The target is the META domain-containing protein from Corynebacterium.

Target sequence: MTKARRAAALVAVSAGLASCSGADEPEKAGAPGLVGPHWQIVAVYTDPNTPGGLPQDAAGKATLDFGASSMKGLTGCAPLRATTTTEGDQLRLDEVEVADPGDCIGGARYVHDQLTGLLAPGATFRVRHLGPREALLTALEASEGVEAPSIRVMAL

Starting minibinder sequence: NDLSLDERERILRAALKLLEFIRENYPDTIFSEIEIYPASGGDVFAFLKSATQKVLLYLTSDGNLYEFTEDQ

Here is the predicted structure of the unmutated complex.
Amino acid sequence: MTKARRAAALVAVSAGLASCSGADEPEKAGAPGLVGPHWQIVAVYTDPNTPGGLPQDAAGKATLDFGASSMKGLTGCAPLRATTTTEGDQLRLDEVEVADPGDCIGGARYVHDQLTGLLAPGATFRVRHLGPREALLTALEASEGVEAPSIRVMAL
Amino acid sequence: NDLSLDERERILRAALKLLEFIRENYPDTIFSEIEIYPASGGDVFAFLKSATQKVLLYLTSDGNLYEFTEDQ
Repeated sequence: MTKARRAAALVAVSAGLASCSGADEPEKAGAPGLVGPHWQIVAVYTDPNTPGGLPQDAAGKATLDFGASSMKGLTGCAPLRATTTTEGDQLRLDEVEVADPGDCIGGARYVHDQLTGLLAPGATFRVRHLGPREALLTALEASEGVEAPSIRVMAL
Repeated sequence: NDLSLDERERILRAALKLLEFIRENYPDTIFSEIEIYPASGGDVFAFLKSATQKVLLYLTSDGNLYEFTEDQ
């Protein structure tokens, strides 16, 4: 039984807000910049009256990984795979396959349903990099008068 | 550049809450890296790295705390 408590060696609160005005986004800009990192889905924004944070039992269970013309993901409940086309800051899902979620319930199932609704065949997203570890995928809908849904991801 | 006094206080309180979470839930883990980043809407993220995993803590401005983990 380990009884030793070891505090973190270093805590720094940095003023990351210094990057608030488009200076130095590491501009692989847009959709090509998604290729490589393992992305954790940290929020899904579908309803302006509802906070976008995931239910607690879904945290860590929703991910996206991009190749040059592919996307693989976990919905919280099931694997998801897609073929993709990218142009500049836009990402389109061409074909999408989602595995059977089985008896998945609770917050993970809620996120699964949100993501499969957004990550559908033909869906197109604008990709914005909010920092070196953070991106926002905003759905491009015909009814742009309503606030568009978005997926916020972070790389570990 | 300059954070308001209210923003600085909010970030400090969030950092203290995240550190307490770390102490309570990772008492035996040595983190080689702990970085705290303010984010949009008054949210705060913490990135933690140990020998065996990376942990992302996400504290919303209304006080909800989420944990994301990835093995190394």

All structures and changes in binding described here are computed predictions, and none has been confirmed by measurement.

## Mutant 1: Y37N

Problem: What happens when Y37N replaces an aromatic ring in the binder's first strand with a small amide?

Solution: The modelled interface improves, and this mutant becomes the baseline, the design on which further mutations are made. The starting design cannot be placed reliably on the target, and N37 makes no consistent contact with it, so contacts do not explain the gain.

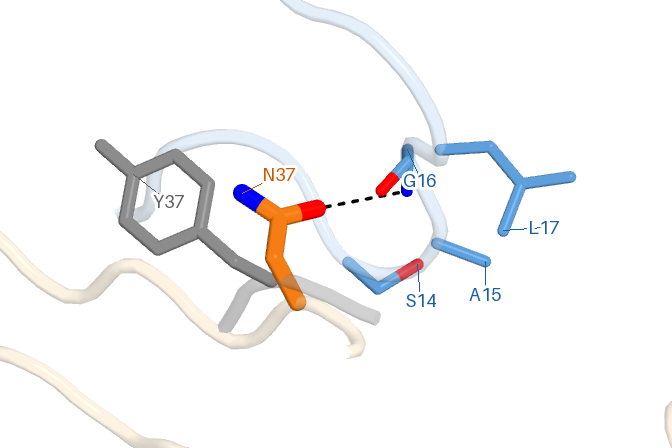
Y37N near target S14, A15, G16 and L17, with the old side chain gray, the new one orange and target residues blue. Here and below, any dashes link polar atoms that lie close in one sampled model; a bond that most other predictions lack is treated as absent in the text.

## Mutant 2: E70K

Problem: E70K reverses a charge in the fourth strand. How does the design respond?

Solution: The modelled interface improves, so K70 is kept. Glutamate rested against target L156, while lysine reaches both L156 and H38, perhaps thanks to its longer hydrocarbon stem. The binder repositions, giving up the backbone hydrogen bond from its S40 to target R152 and the packing of its Y66 against target L54.

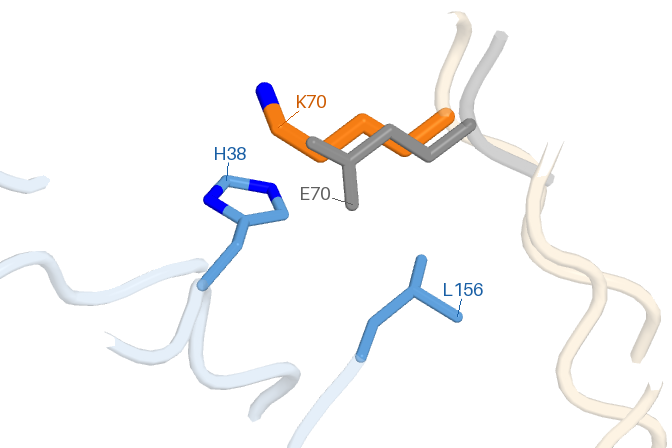
E70K with target H38 and L156.

## Mutant 3: Y66Q

Problem: Also in the fourth strand, Y66Q removes a ring but keeps a polar tip. What follows?

Solution: The modelled interface deteriorates sharply, and Y66 stays. Tyrosine lay against target Q56 and A59 and hydrogen-bonded to the L54 backbone. Glutamine keeps A59 and bonds to the target's V42 backbone instead. As the binder moves, its S40 and K70 lose packing against target R152 and H38, respectively. The new hydrogen bond apparently cannot replace the ring's broad surface.

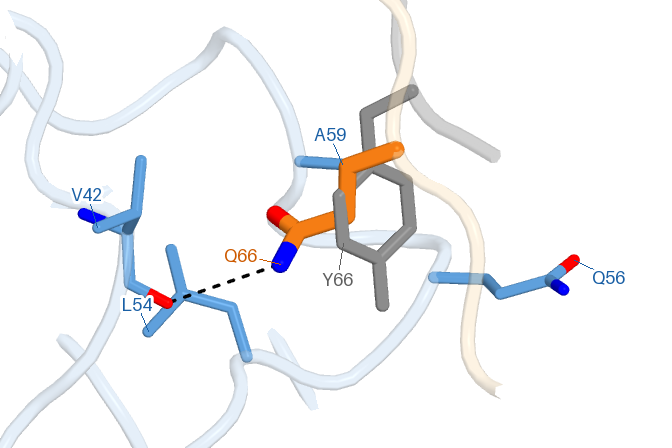
Y66Q with target V42, L54, Q56 and A59.

## Mutant 4: F68Y

Problem: F68Y adds a hydroxyl to a ring on the same strand. Does it matter?

Solution: It does: the modelled interface improves, and Y68 joins the baseline. Either ring sits against target Q40, A59 and G60, but the binder settles differently, bringing its L56 onto target L156. The benefit may come from this adjusted fit.

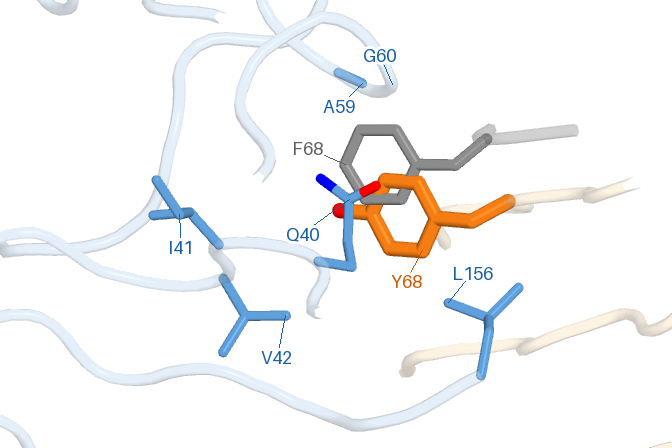
F68Y among target Q40, V42, A59, G60 and L156.

## Mutant 5: G41M

Problem: What comes of G41M, which gives a loop glycine a long, nonpolar side chain?

Solution: The modelled interface improves, and M41 is carried forward. Glycine had no lasting contact, whereas methionine grazes target Y45 and R152. Elsewhere, binder I36 meets target V13. With so light a touch at the mutated site, the gain may be indirect, perhaps through a less flexible loop.

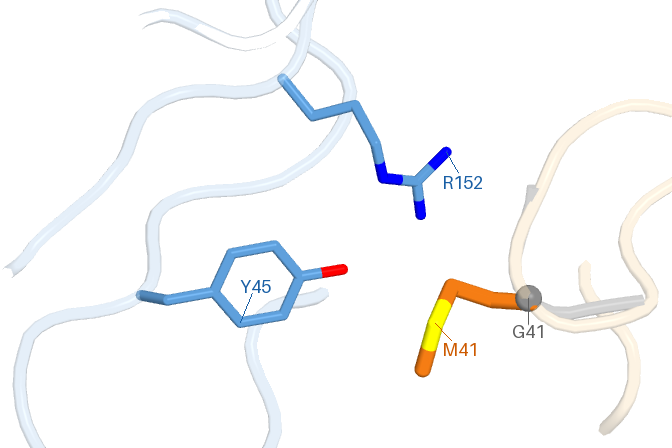
G41M with target Y45 and R152.

## Mutant 6: M41D+L65I

Problem: M41D+L65I puts an acid in that loop and changes the branching of a fourth-strand side chain. How does the pair fare?

Solution: The modelled interface deteriorates greatly, and neither mutation is kept. D41 turns methionine's light touches into a hydrogen bond with target Y45 and a salt bridge with R152. Residue 65 only brushes target Q56 in either form. The binder shifts and its Y68 gains target V42, but its P27 loses a backbone hydrogen bond with target A7, and its I34 and L56 leave target A9 and L156. These losses may outweigh the new polar bonds, though neither mutation can be blamed alone.

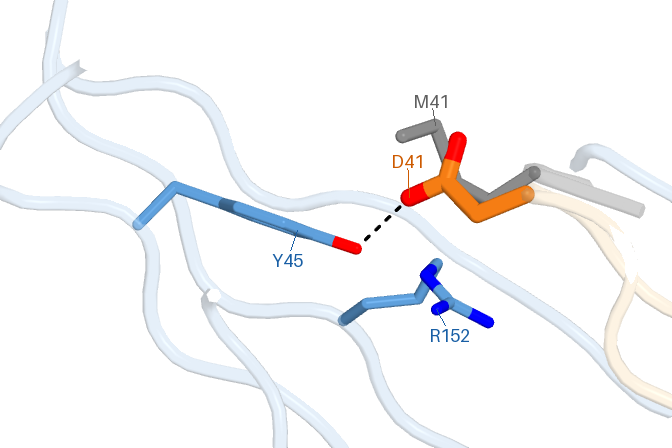
M41D with target Y45 and R152.

## Mutant 7: Y66I

Problem: Suppose the fourth strand takes a branched, nonpolar side chain through Y66I. What would you expect?

Solution: The modelled interface deteriorates severely, leaving the baseline unchanged. Isoleucine holds target A59 but loses Q56 and the hydrogen bond to the L54 backbone. The binder also moves, breaking contacts of its P27, I36 and L56. Since polar and nonpolar replacements both do poorly, tyrosine's size and shape probably matter.

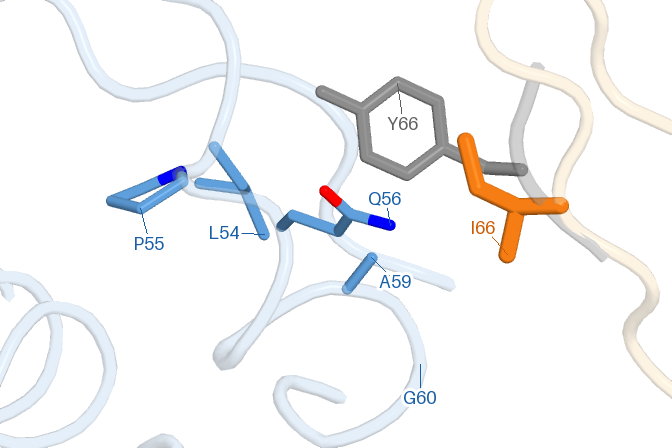
Y66I with target L54, Q56 and A59.

## Mutant 8: F45Y+Y58R

Problem: F45Y+Y58R adds a hydroxyl in the second strand and a positive charge in the third. What is their joint effect?

Solution: Together they improve the modelled interface, and both enter the baseline. Binder Y45 covers target R133 and M154 as phenylalanine did. R58 retains the packing against target V42 and M154, but trades a hydrogen bond to R152 for a potentially repulsive approach to its positive charge.

In the altered pose, binder M41 settles against target R152, and binder Y68 reaches target V42 and L156. Binder P27, I34 and S40 lose contacts with target A7, A9 and R152, respectively. The added packing may outweigh these costs, but the credit cannot be assigned to either mutation.

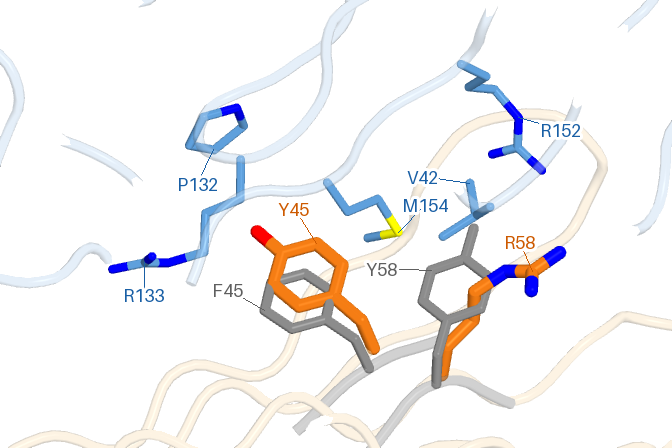
F45Y+Y58R with target V42, R133, R152 and M154.

## Mutant 9: Y45E

Problem: What if Y45E swaps the binder's new second-strand tyrosine for an acid?

Solution: The modelled interface deteriorates drastically, so Y45 remains. Its ring lay across target R133 and M154, and with glutamate the binder has no reliable placement at all. Phenylalanine and tyrosine both fit here, suggesting that this patch needs a broad packing surface more than an opposite charge.

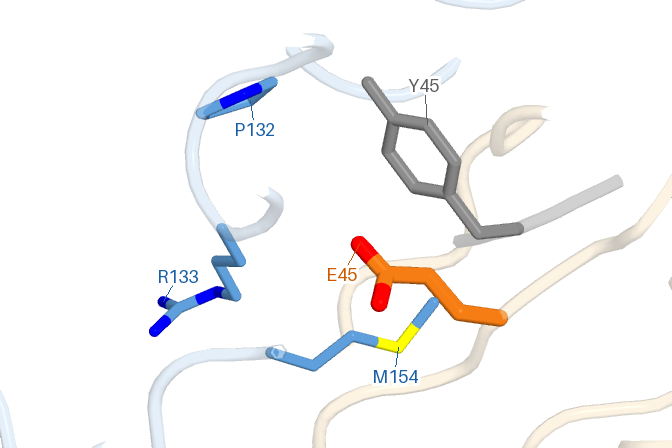
Y45E with target P132, R133 and M154.

## Mutant 10: S40R

Problem: S40R makes a small first-strand residue long and positive. Which way does the prediction go?

Solution: The modelled interface deteriorates, and S40 is retained. Serine hydrogen-bonds to target E134 through both backbone and side chain. Arginine keeps the backbone bond, adds one to target R152 and leans on L130 and E134. However, the side-chain bond disappears, and a change of pose pulls binder Y68 off target V42 and L156, which may be the greater cost.

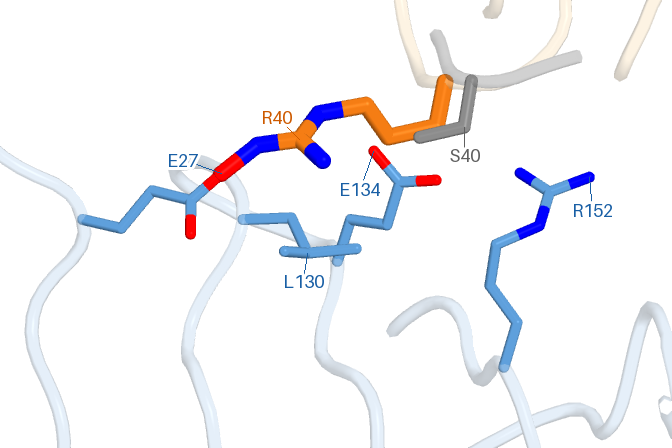
S40R with target L130, E134 and R152.

## Mutant 11: F47D

Problem: In the second strand, F47D exchanges a ring for a short acid. What is the result?

Solution: A large deterioration of the modelled interface rules this mutant out. Phenylalanine spanned target R133 and L156, whereas aspartate forms only a salt bridge with R133, and binder E35 loses its own bridge to that residue. The shifted binder gains hydrogen bonds through K54, L65 and Y66, but these seem a poor exchange for the ring's packing.

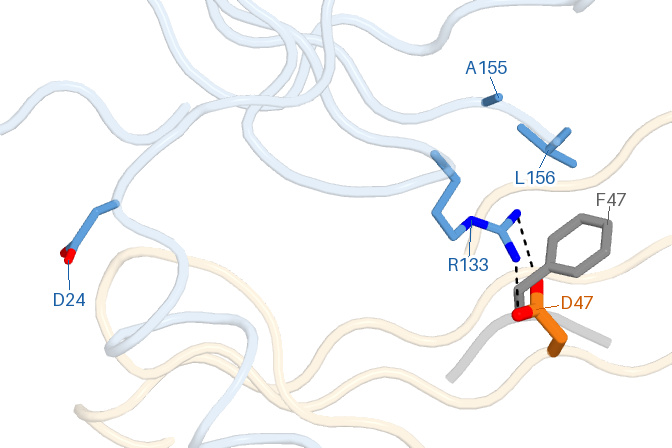
F47D with target R133 and L156.

## Mutant 12: L19I

Problem: Does L19I, which moves a side-chain branch in the first helix, make a difference?

Solution: The modelled interface is essentially unchanged, and the baseline keeps L19. Leucine touched target V13, while isoleucine finds no regular partner. That contact appears to contribute little.

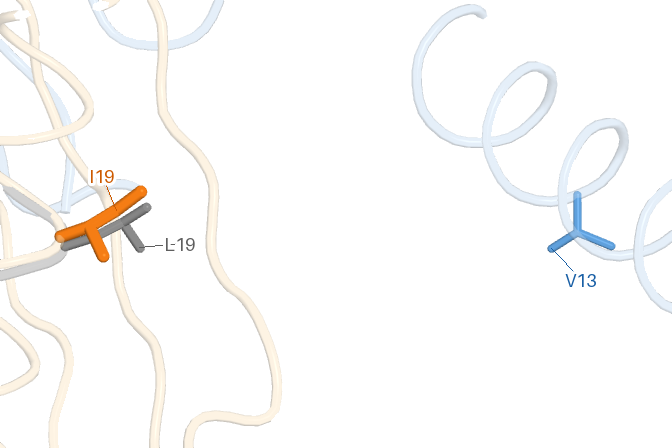
L19I with target V13.

## Mutant 13: E35R

Problem: E35R turns a negative charge positive in the first strand. What does that do?

Solution: The modelled interface holds about level, so E35 stays. Its salt bridge with target R133 gives way to arginine packing against target D24. Binder Y45 also gains a hydrogen bond to D24 while losing target M154. These gains and losses may roughly cancel.

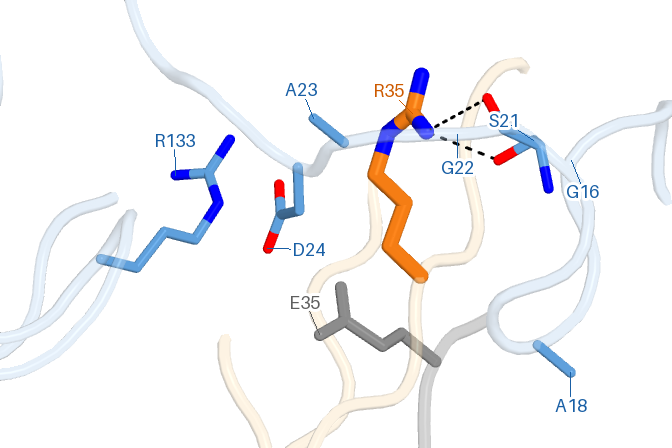
E35R with target D24 and R133.

## Mutant 14: K54E

Problem: How about the opposite reversal, K54E, in the third strand?

Solution: Here the modelled interface deteriorates, and the mutation is dropped. Lysine lay against target L156, which glutamate only skims, and binder Y68 also loses L156 as the pose changes. The shorter side chain probably offers less cover. Because L156 ends the target chain shown, repulsion from its terminal carboxylate may contribute too.

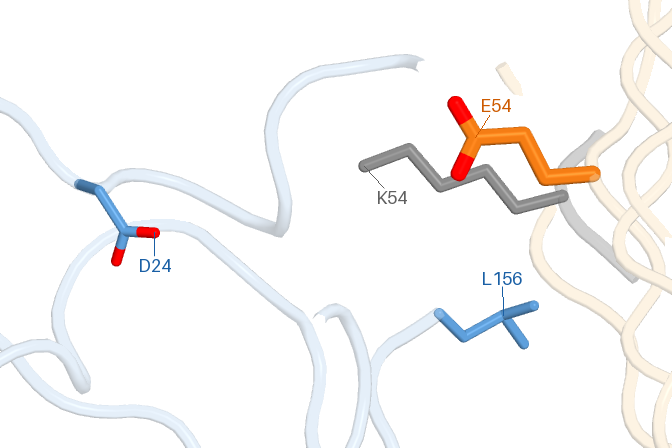
K54E with target D24 and L156.

## Mutant 15: I34V

Problem: I34V trims a carbon from a first-strand side chain. What effect does it have?

Solution: There is little net change in the modelled interface, and I34 remains. Isoleucine nestled against target V11 and V13. With valine, the binder shifts and the position has no persistent contact, again suggesting that this target loop is a minor support.

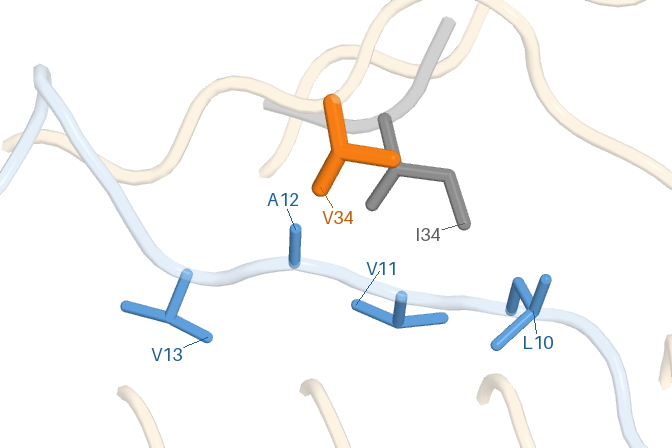
I34V with target V11 and V13.

## Mutant 16: E33L

Problem: What happens when E33L makes the neighbouring acidic position nonpolar?

Solution: The modelled interface deteriorates, and the baseline stands. Glutamate lightly touched target R133, while leucine meets target D24 in a changed pose. Losing a loose charge attraction and setting a nonpolar group beside an acid could both hurt, though the contacts do not settle the cause.

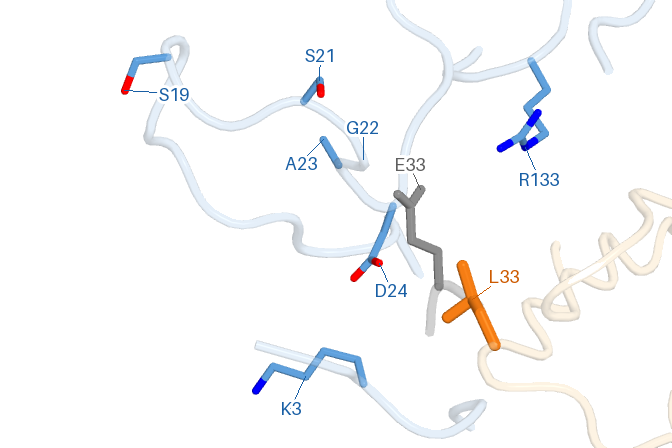
E33L with target D24 and R133.

## What the target wants

The best design carries Y37N+G41M+F45Y+Y58R+F68Y+E70K. Its modelled interface is greatly improved over the start and is predicted with confidence.

Final sequence: NDLSLDERERILRAALKLLEFIRENYPDTIFSEIEINPASMGDVYAFLKSATQKVLLRLTSDGNLYEYTKDQ

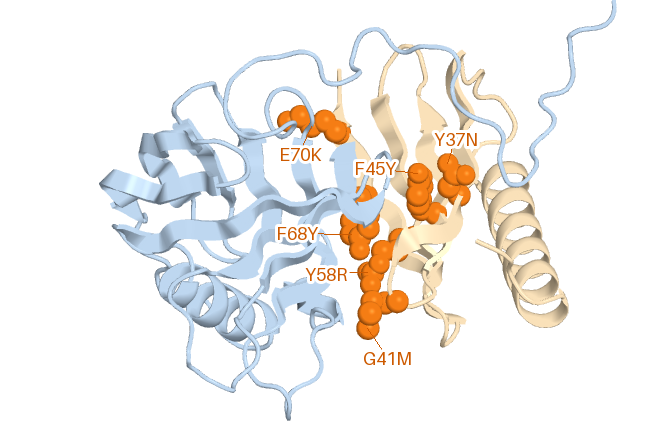
The final complex, with the target pale blue, the binder pale orange and side chains that differ from the start as orange spheres.

The predictions favor a binder whose strands lay broad side chains over target V42, R133, M154 and L156. On the binder, that means aromatic rings at 45 and 47, supported by L56 and the long stems of K54 and R58. Tyrosine is preferred at 66, against target A59, and at 68, across target Q40, V42, G60 and L156, while lysine at 70 reaches target H38.

Around the binder's loop, the favored arrangement has a small serine at 40 hydrogen-bonding to target E134, with M41 packing against target R152 and binder D43 forming a salt bridge to it. Asparagine is preferred to tyrosine at 37, and glutamate to leucine at 33, for less certain reasons. Binder positions 19, 34 and 35 tolerate the mutations tried.

The predictions argue against acids at binder positions 45, 47 and 54, arginine at 40 and removal of the ring at 66. A new salt bridge or hydrogen bond is no assurance of better predicted binding here, especially when it comes at the expense of existing packing.